Engineer: One arginine on a helix of the NinG recombination protein meets aromatic, aliphatic and acidic side chains from our starting nanobody. NinG is the target, and both chains are numbered sequentially, with no antibody scheme.

Target: MISGTRLIQLNALIQAGKSHDFYSWPEWDKLRREVLKLDNYECQRCKGMCRYRRAAIVHHVKHLRDRPDLALSVYDGDDRQLVSVCKRCHEELHPESQRQFKKNRAPLTLERWD

Starting binder: QLQLVESGGGLVQAGGSLRLSCTASGRTYRMGWFRQGPGKEREFVASINRSGRSIYYADSVKGRFTISRDNAKNTLYLQMNSLKSEDTAVYYCAKGYVIYWGDETFVIPDDDVWGKGTRVTVSS

Computed backbone of the complex, before any changes:
Amino acid sequence: MISGTRLIQLNALIQAGKSHDFYSWPEWDKLRREVLKLDNYECQRCKGMCRYRRAAIVHHVKHLRDRPDLALSVYDGDDRQLVSVCKRCHEELHPESQRQFKKNRAPLTLERWD
Amino acid sequence: QLQLVESGGGLVQAGGSLRLSCTASGRTYRMGWFRQGPGKEREFVASINRSGRSIYYADSVKGRFTISRDNAKNTLYLQMNSLKSEDTAVYYCAKGYVIYWGDETFVIPDDDVWGKGTRVTVSS
């Protein structure tokens, strides 16, 4: 659960368009590792489709700007707010990174959301 | 430590109805029904949170099945109406959680806690 002081800091980052700085917080790094372990390092979307892929990313189901109070919460009520996913599933959530069909290209830059 | 026991399955004619029950040995939060048809992967059917305010159905059962719960009895229900042959399956209850992925919603079961299931056979 995010502290009141950290929530103020996160809201300031969001207003400045710098919400990605949240992902450098020590509290985030610690919680991210705990969520991966909770999920047995398995992509949960792939698990929902009866498939296995190793998780690489911990995803906020509700965006930081919409629910900054849930930034360090594994649950929103009895629903998961933090979910381990593979890179493919995370990229599929950001459709603009998949709109371009290019041949003989340099590797794609990972797009960010929020 | 948590135990889940399904009941209420049986043989029914197409168009008929059945009510499944799942009794938990203790307090539960989000619960769901899953089913596995002959030669198929286990698939999601319905889920309900503890308050009953968050309910999801698989598209194949919307309008025909109703999930409900009685928290005082630690019991989850599935009322199945207008049954079809494709509803033939072993039905399992499980605790789980929801993920939202674009327009999709997935209910992820906790694989550590499954009951033995209850068989539903729908004859034509």

Analyst: That is the target's Arg45. Every structure and outcome here reflects a computed picture of the interface rather than a measurement.

Engineer: I only have budget for variants that improve binding. The binder's Arg30 forms a salt bridge with target Asp79. Does arginine 30 to lysine qualify?

Analyst: It doesn't; predicted binding goes down, and no reliable pose emerges. Lysine keeps the charge, so arginine's reach or its broad hydrogen-bonding tip may matter.

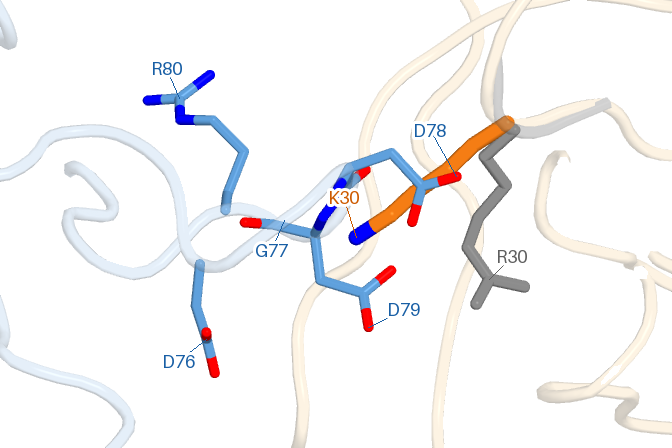
Arginine 30 to lysine is overlaid on the earlier pose, with the old side chain gray, the new one orange, and target residues including Asp78 and Asp79 blue. Each close-up shows one of several predicted models, with close polar atoms joined by dashes; some don't hold up in repeat predictions, and the text doesn't count them.

Engineer: Binder Trp101 lies against target Arg45, His59, Val85, Cys89, His90 and Leu93 and hydrogen-bonds to the Cys89 backbone, while binder Glu104 pairs with Arg45. Does tryptophan 101 to phenylalanine with glutamate 104 to aspartate outperform the running best?

Analyst: No, it is predicted to underperform, and its placement is uncertain. Both side chains shrink and may fall short of their partners, but neither can be singled out.

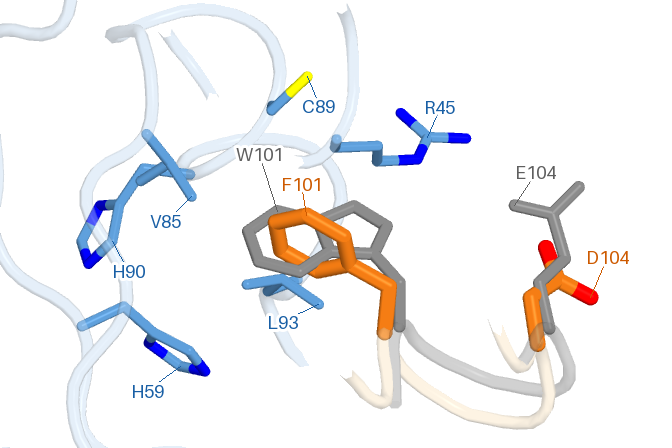
Tryptophan 101 to phenylalanine and glutamate 104 to aspartate appear with target Arg45, Cys89 and Leu93.

Engineer: Binder Ile108 rests on target Lys47. With isoleucine 108 to glutamate, plus arginine 30 to lysine at the Asp79 bridge, does the binder become less sticky?

Analyst: Yes, less sticky in the prediction, with no dependable pose. Glutamate could pair with lysine but may cover its hydrocarbon stem poorly. The replacement at 30 also hurts alone.

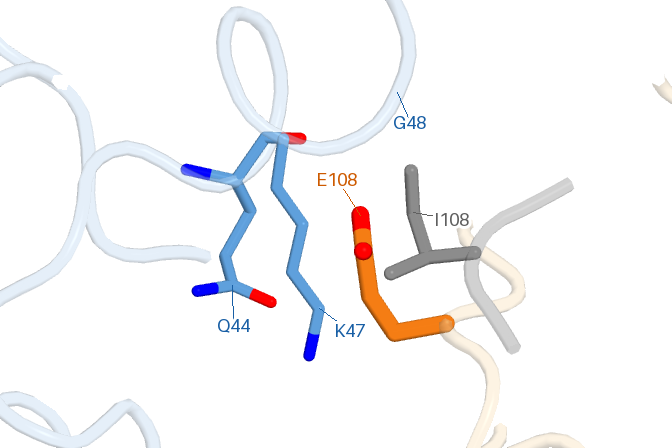
Isoleucine 108 to glutamate is overlaid on the earlier pose beside target Gln44, Lys47 and Gly48.

Engineer: Binder Tyr97 touches target Gln44 and Arg80 and hydrogen-bonds to Gln44. How's binding affected by tyrosine 97 to phenylalanine?

Analyst: It isn't, really, as modelled, so tyrosine stays. The pose is unresolved, but the hydroxyl seems dispensable in this design.

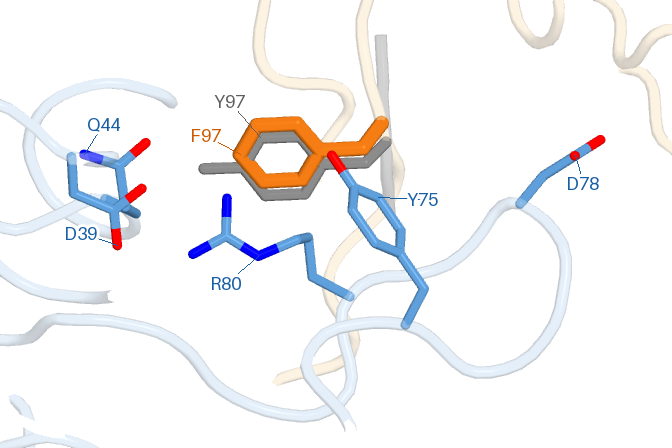
Tyrosine 97 to phenylalanine appears with target Gln44, Tyr75 and Arg80.

Engineer: Binder Asn49 contacts target Asp78, and binder Pro109 grazes target Lys47. Does asparagine 49 to serine with proline 109 to alanine qualify for my budget?

Analyst: It doesn't; computed binding falls, and the new contacts are unclear. Serine may be too short, or losing proline may loosen the binder's loop.

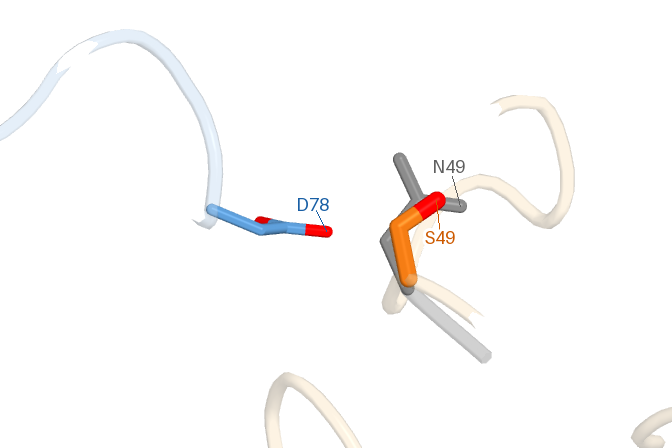
Asparagine 49 to serine appears beside target Asp78.

Engineer: Does tyrosine 97 to methionine, removing the ring against target Gln44 and Arg80, outperform the running best?

Analyst: No, it underperforms in the prediction and has no trustworthy pose. Since phenylalanine is tolerated, a flat, rigid ring probably suits this spot better than a flexible chain.

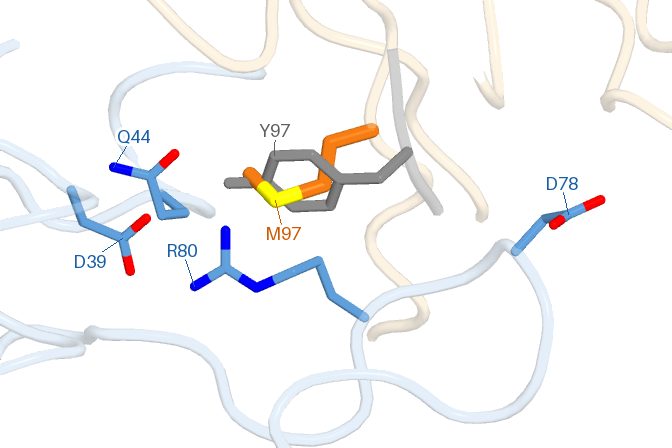
Tyrosine 97 to methionine appears with target Gln44 and Arg80.

Engineer: Binder Ile99 sits against target Arg45 and Val83, and binder Asn49 against target Asp78. With asparagine 49 to lysine and isoleucine 99 to glutamate, is the binder less sticky?

Analyst: Yes, it is expected to be, and it cannot be placed reliably. Burying a charge against valine could be costly, though the lysine may contribute too.

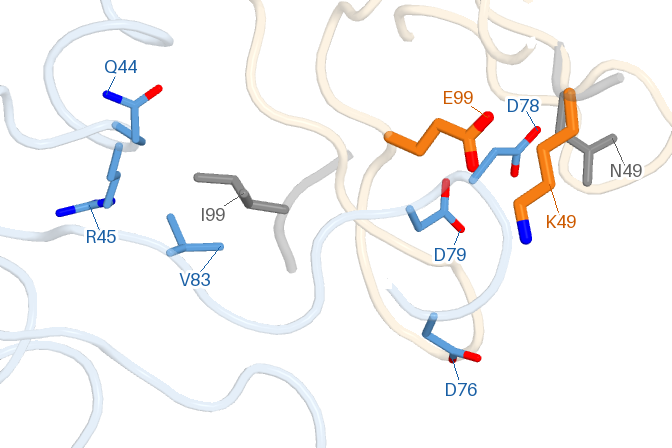
Isoleucine 99 to glutamate and asparagine 49 to lysine are overlaid on the earlier pose near target Arg45, Asp78 and Val83.

Engineer: How's binding affected by arginine 30 to glutamine with tyrosine 97 to valine, changing the partners of target Asp79, Gln44 and Arg80?

Analyst: Negatively, by prediction, with the geometry in doubt. A positive charge and an aromatic ring go together, and either loss could explain it.

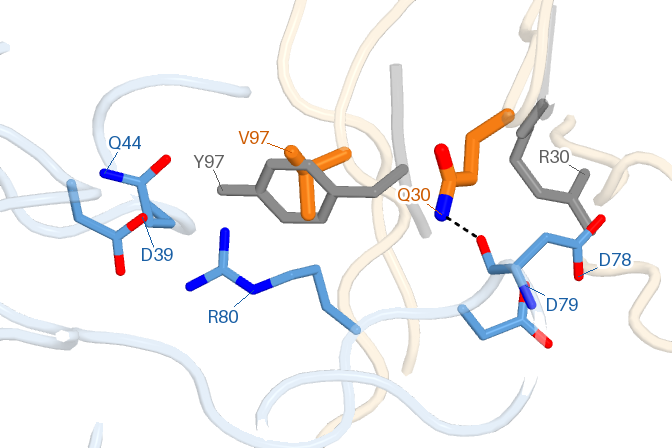
Tyrosine 97 to valine and arginine 30 to glutamine appear with target Gln44, Asp79 and Arg80.

Engineer: Does tryptophan 101 to leucine, on the target patch around Arg45, Val85 and Leu93, qualify as an improvement?

Analyst: It doesn't; modelled binding drops, and no convincing pose appears. Leucine is hydrophobic too, so the patch may prefer a broad aromatic face.

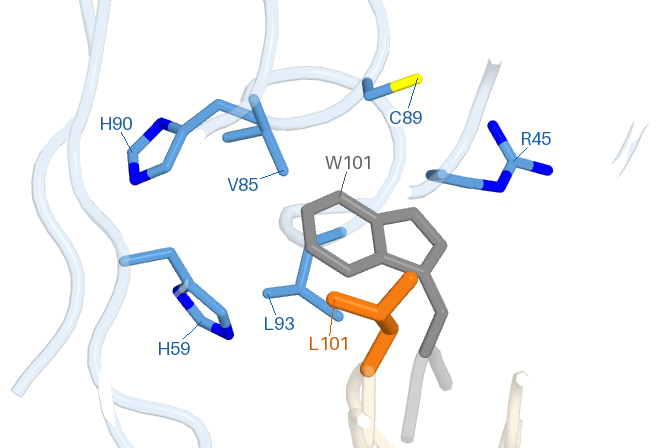
Tryptophan 101 to leucine is overlaid on the earlier pose among target Arg45, Val85, Cys89 and Leu93.

Engineer: Binder Tyr29 only brushes target Asp78. Does tyrosine 29 to glutamate outperform the running best?

Analyst: Yes, it is predicted to, and it becomes the running best. Glu29 has no consistent target contact. The binder shifts, its Ile99 gaining target Gln44 and Arg80 while its Arg30 loses the Asp79 bridge. The benefit seems indirect, perhaps through that repositioning.

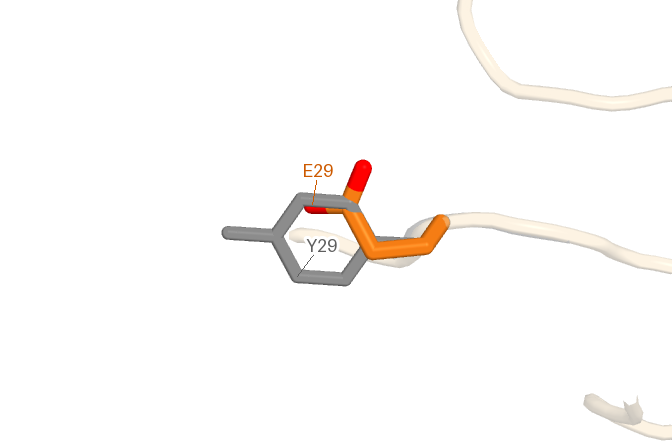
Tyrosine 29 to glutamate is shown with the old binder overlaid on the new pose and no target residue near enough to draw.

Engineer: Binder Arg30 now just skims target Asp78. With arginine 30 to methionine, does the binder become less sticky?

Analyst: Yes, far less sticky in the prediction, with no reliable pose. So faint a contact doesn't explain that, though a positive charge near the target's acidic loop may help at a distance.

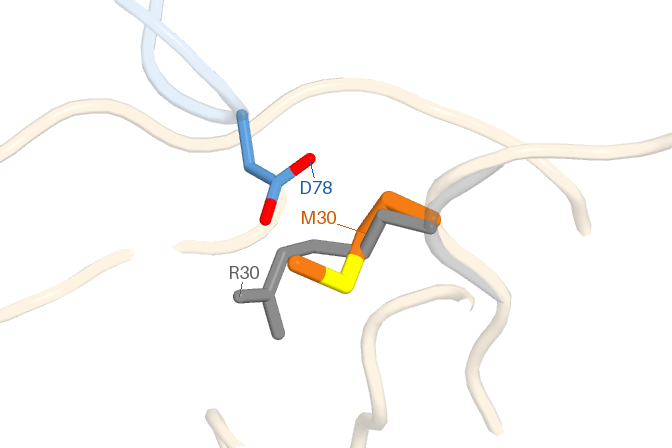
Arginine 30 to methionine is overlaid on the earlier pose beside target Asp78.

Engineer: Binder Phe106 covers target Arg45, Gly48 and Met49. How's binding affected by phenylalanine 106 to isoleucine?

Analyst: Negatively, as computed. Ile106 keeps Arg45 and Gly48 but misses Met49. The pose moves, and binder Asp111 gains packing against target Lys47, but binder Val98 leaves target Asp79 and binder Ile99 leaves target Gln44 and Arg80. Glycine exposes a flat stretch of helix, which a ring probably covers better than a branched chain.

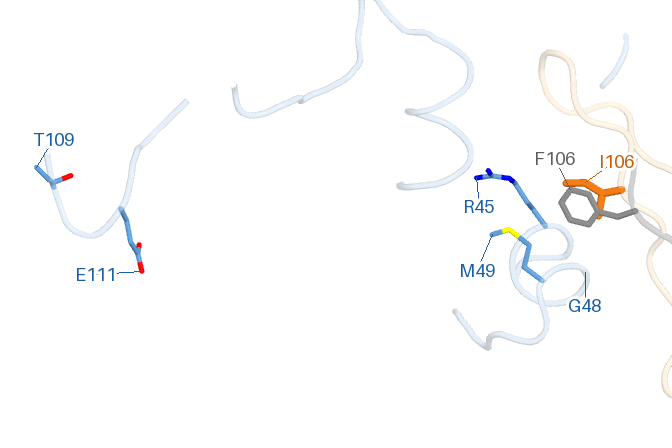
Phenylalanine 106 to isoleucine appears with target Arg45, Gly48 and Met49.

Engineer: Binder Trp101 now touches target Arg45, His59, Val85, Cys89 and Leu93, and binder Ile108 touches target Lys47. Does tryptophan 101 to phenylalanine with isoleucine 108 to leucine earn a place in my budget?

Analyst: It does; predicted binding goes up, and both replacements carry forward. In a shifted pose, Phe101 keeps all those partners except His59, and Leu108 reaches target Gln44 as well as Lys47. The smaller ring apparently suffices, and leucine's branching may fit better, but the credit can't be divided.

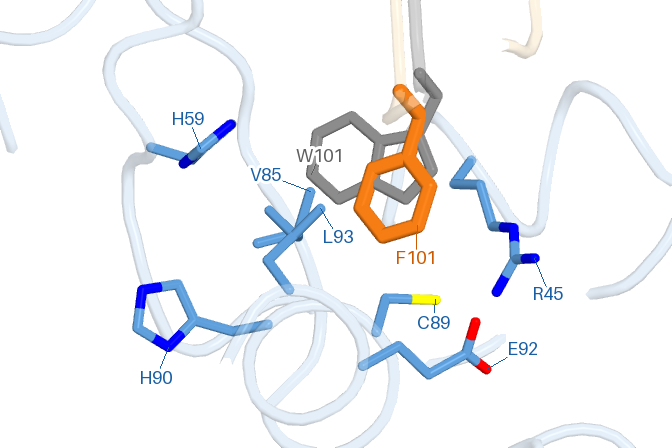
Tryptophan 101 to phenylalanine appears among target Arg45, His59, Val85, Cys89 and Leu93.

Engineer: The backbone of binder Pro109 now hydrogen-bonds to target Lys47. Does proline 109 to tryptophan outperform the running best?

Analyst: No, it is expected to underperform. Trp109 finds target Trp113 and, as the binder moves, its Glu29 meets target Tyr75. However, Lys47 loses both that hydrogen bond and its salt bridge to binder Asp111, and binder Val98 comes off target Asp79. The new packing probably cannot repay those losses.

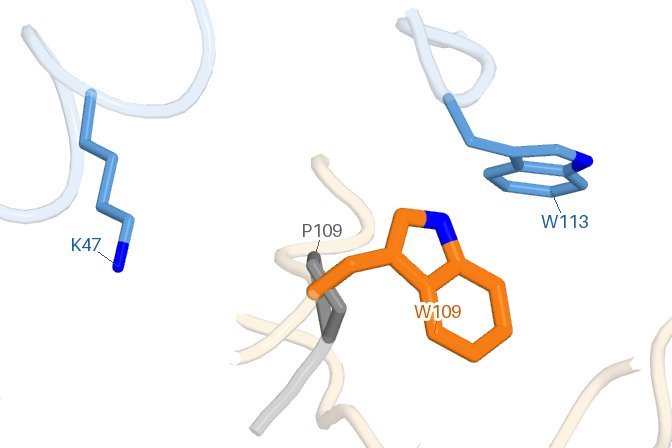
Proline 109 to tryptophan appears with target Lys47 and Trp113.

Engineer: Binder Val98 leans on target Asp79 and shares a backbone hydrogen bond with target Arg80. With valine 98 to arginine, is the binder less sticky?

Analyst: Yes, less sticky as modelled. Yet Arg98 keeps those contacts, adding a salt bridge to Asp79 and a backbone bond to target Asp78. The pose changes too: Asp78 pairs with binder Arg30 and escapes the like charge of binder Glu29, while binder Asn49 and Tyr100 lose hydrogen bonds to the aspartates. These contacts don't readily explain the decline.

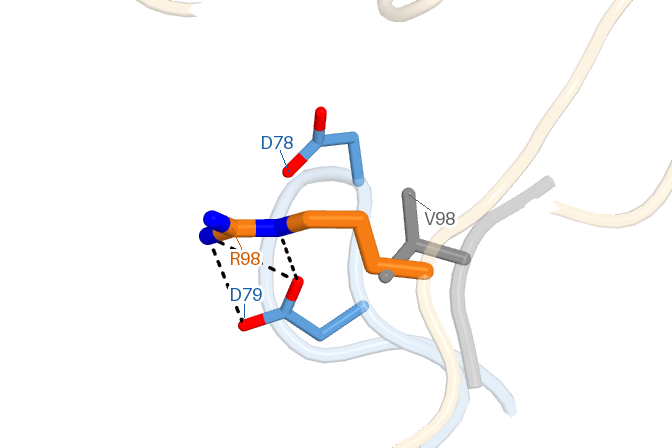
Valine 98 to arginine appears beside target Asp78 and Asp79.

Engineer: Binder Phe106 lies over target Arg45, Gly48 and Met49, and binder Leu108 over target Gln44 and Lys47. How's binding affected by phenylalanine 106 to tyrosine with leucine 108 to aspartate?

Analyst: Very negatively, in the prediction, leaving no credible pose. Both add polar groups where nonpolar side chains meet the helix, and stripping water from either may be expensive.

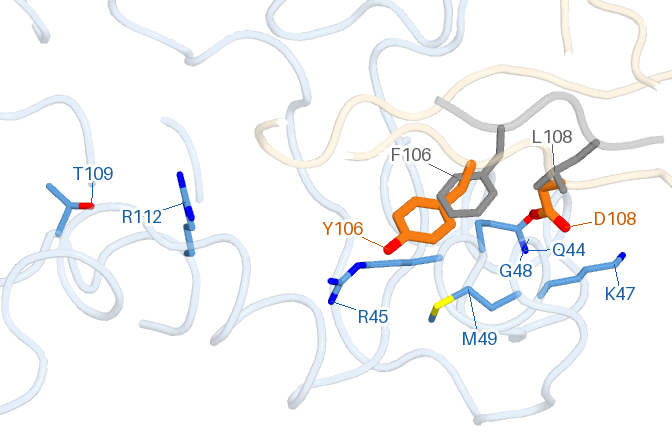
Phenylalanine 106 to tyrosine and leucine 108 to aspartate appear with target Gln44, Arg45, Lys47, Gly48 and Met49.

Engineer: Binder Tyr100 touches target Val61 and Asp79 and hydrogen-bonds to the latter. Does tyrosine 100 to histidine qualify for the budget?

Analyst: It qualifies; predicted binding rises greatly, making this the running best. His100 gives up Val61 but keeps both interactions with Asp79. Binder Arg30 forms a salt bridge with target Asp78, and binder Tyr97 gains contact with target Gln44 and a hydrogen bond to target Lys47. Asp78 loses its bond to binder Asn49, but also its closeness to binder Glu29. The smaller ring may let its neighbours settle more favorably.

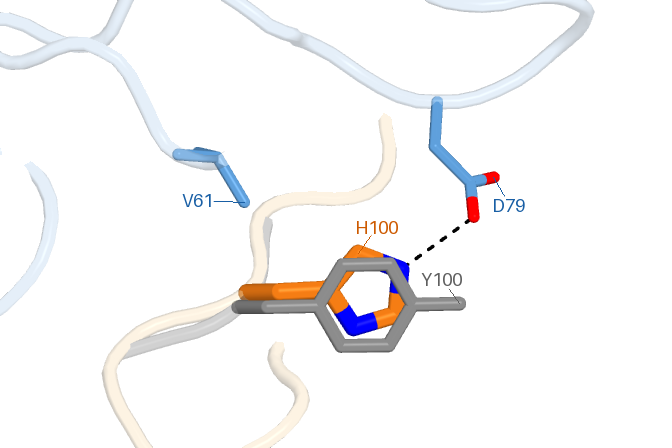
Tyrosine 100 to histidine appears with target Val61 and Asp79.

Engineer: Binder Asn49 still touches target Asp78, while binder Tyr97 hydrogen-bonds to target Gln44 and Lys47 and lies against Gln44 and Arg80. Does asparagine 49 to aspartate with tyrosine 97 to phenylalanine outperform the running best?

Analyst: No, it is predicted to underperform by a wide margin. Asp49 puts a negative charge beside Asp78, and Phe97 retains only Arg80. Binder Pro109 loses target Lys47, although binder Val98 gains a backbone bond to Asp78. Repulsion is a plausible cause, and the hydroxyl, dispensable earlier, may matter now that it also reaches Lys47.

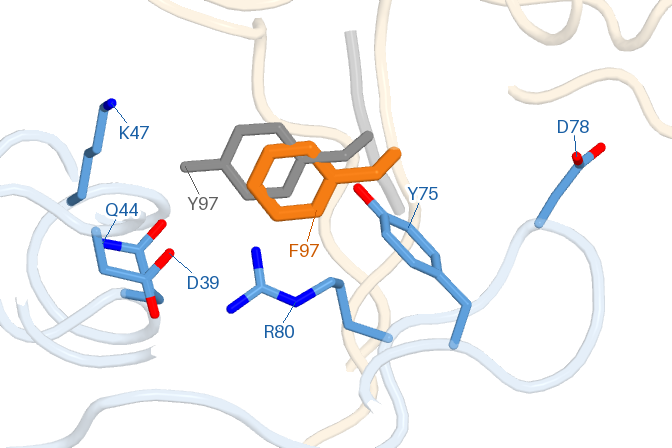
Tyrosine 97 to phenylalanine appears with target Gln44, Lys47 and Arg80.

Engineer: Binder Ile99 contacts target Gln44, Arg80 and Val83, and binder Phe106 still covers target Arg45, Gly48 and Met49. With isoleucine 99 to phenylalanine and phenylalanine 106 to valine, does the binder become less sticky?

Analyst: Yes, by prediction. Phe99 keeps the same partners, but Val106 merely grazes Gly48. Binder Phe101 gains Gln44 and Val83, while binder Tyr97 loses its hold on target Gln44 and Lys47. Uncovering the helix is a likely cost, as with isoleucine at 106, though the bulkier Phe99 could share the blame.

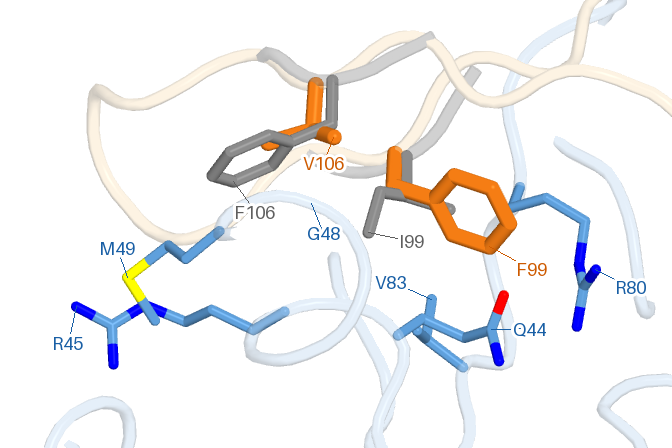
Isoleucine 99 to phenylalanine and phenylalanine 106 to valine appear with target Gln44, Arg45, Gly48 and Val83.

Engineer: Which design is best overall?

Analyst: The one combining tyrosine 29 to glutamate, tyrosine 100 to histidine, tryptophan 101 to phenylalanine and isoleucine 108 to leucine. It is predicted to bind far better than the start, with a confidently modelled interface.

Final binder: QLQLVESGGGLVQAGGSLRLSCTASGRTERMGWFRQGPGKEREFVASINRSGRSIYYADSVKGRFTISRDNAKNTLYLQMNSLKSEDTAVYYCAKGYVIHFGDETFVLPDDDVWGKGTRVTVSS

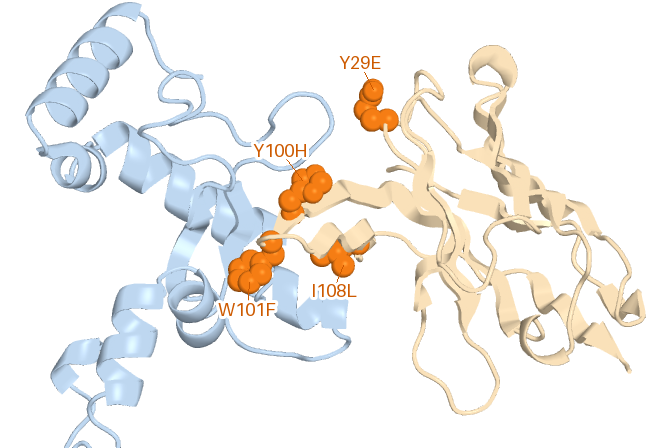
The whole final complex shows the target in pale blue and the binder in pale orange, with side chains that differ from the start as orange spheres.

Engineer: What does this target want from a binder?

Analyst: The predictions favor nonpolar cover over its helical surface. That means binder Phe106 across target Arg45, Gly48 and Met49, an aromatic ring at 101 against target Arg45, Val85, Cys89 and Leu93, and aliphatic side chains at 99 and 108 near target Gln44. Binder position 97 does best with a ring, and tyrosine there also bonds to target Gln44 and Lys47.

Around that core, the favored design pairs binder Glu104 with target Arg45, and binder Asp111 and the Pro109 backbone with target Lys47, although Asp111 sits near the like charge of target Glu42. At the target's acidic loop, it offers Arg30 and Asn49 to Asp78, His100 to Asp79, and the Val98 backbone to Arg80. Binder Glu29 seems to help indirectly.

The predictions argue against replacing Arg30, removing the rings at 97, 101 or 106, and putting arginine at 98 or tryptophan at 109, even though those two make new contacts. Acidic side chains at binder positions 49, 99 and 108 also look unfavorable, though that evidence comes only from paired replacements.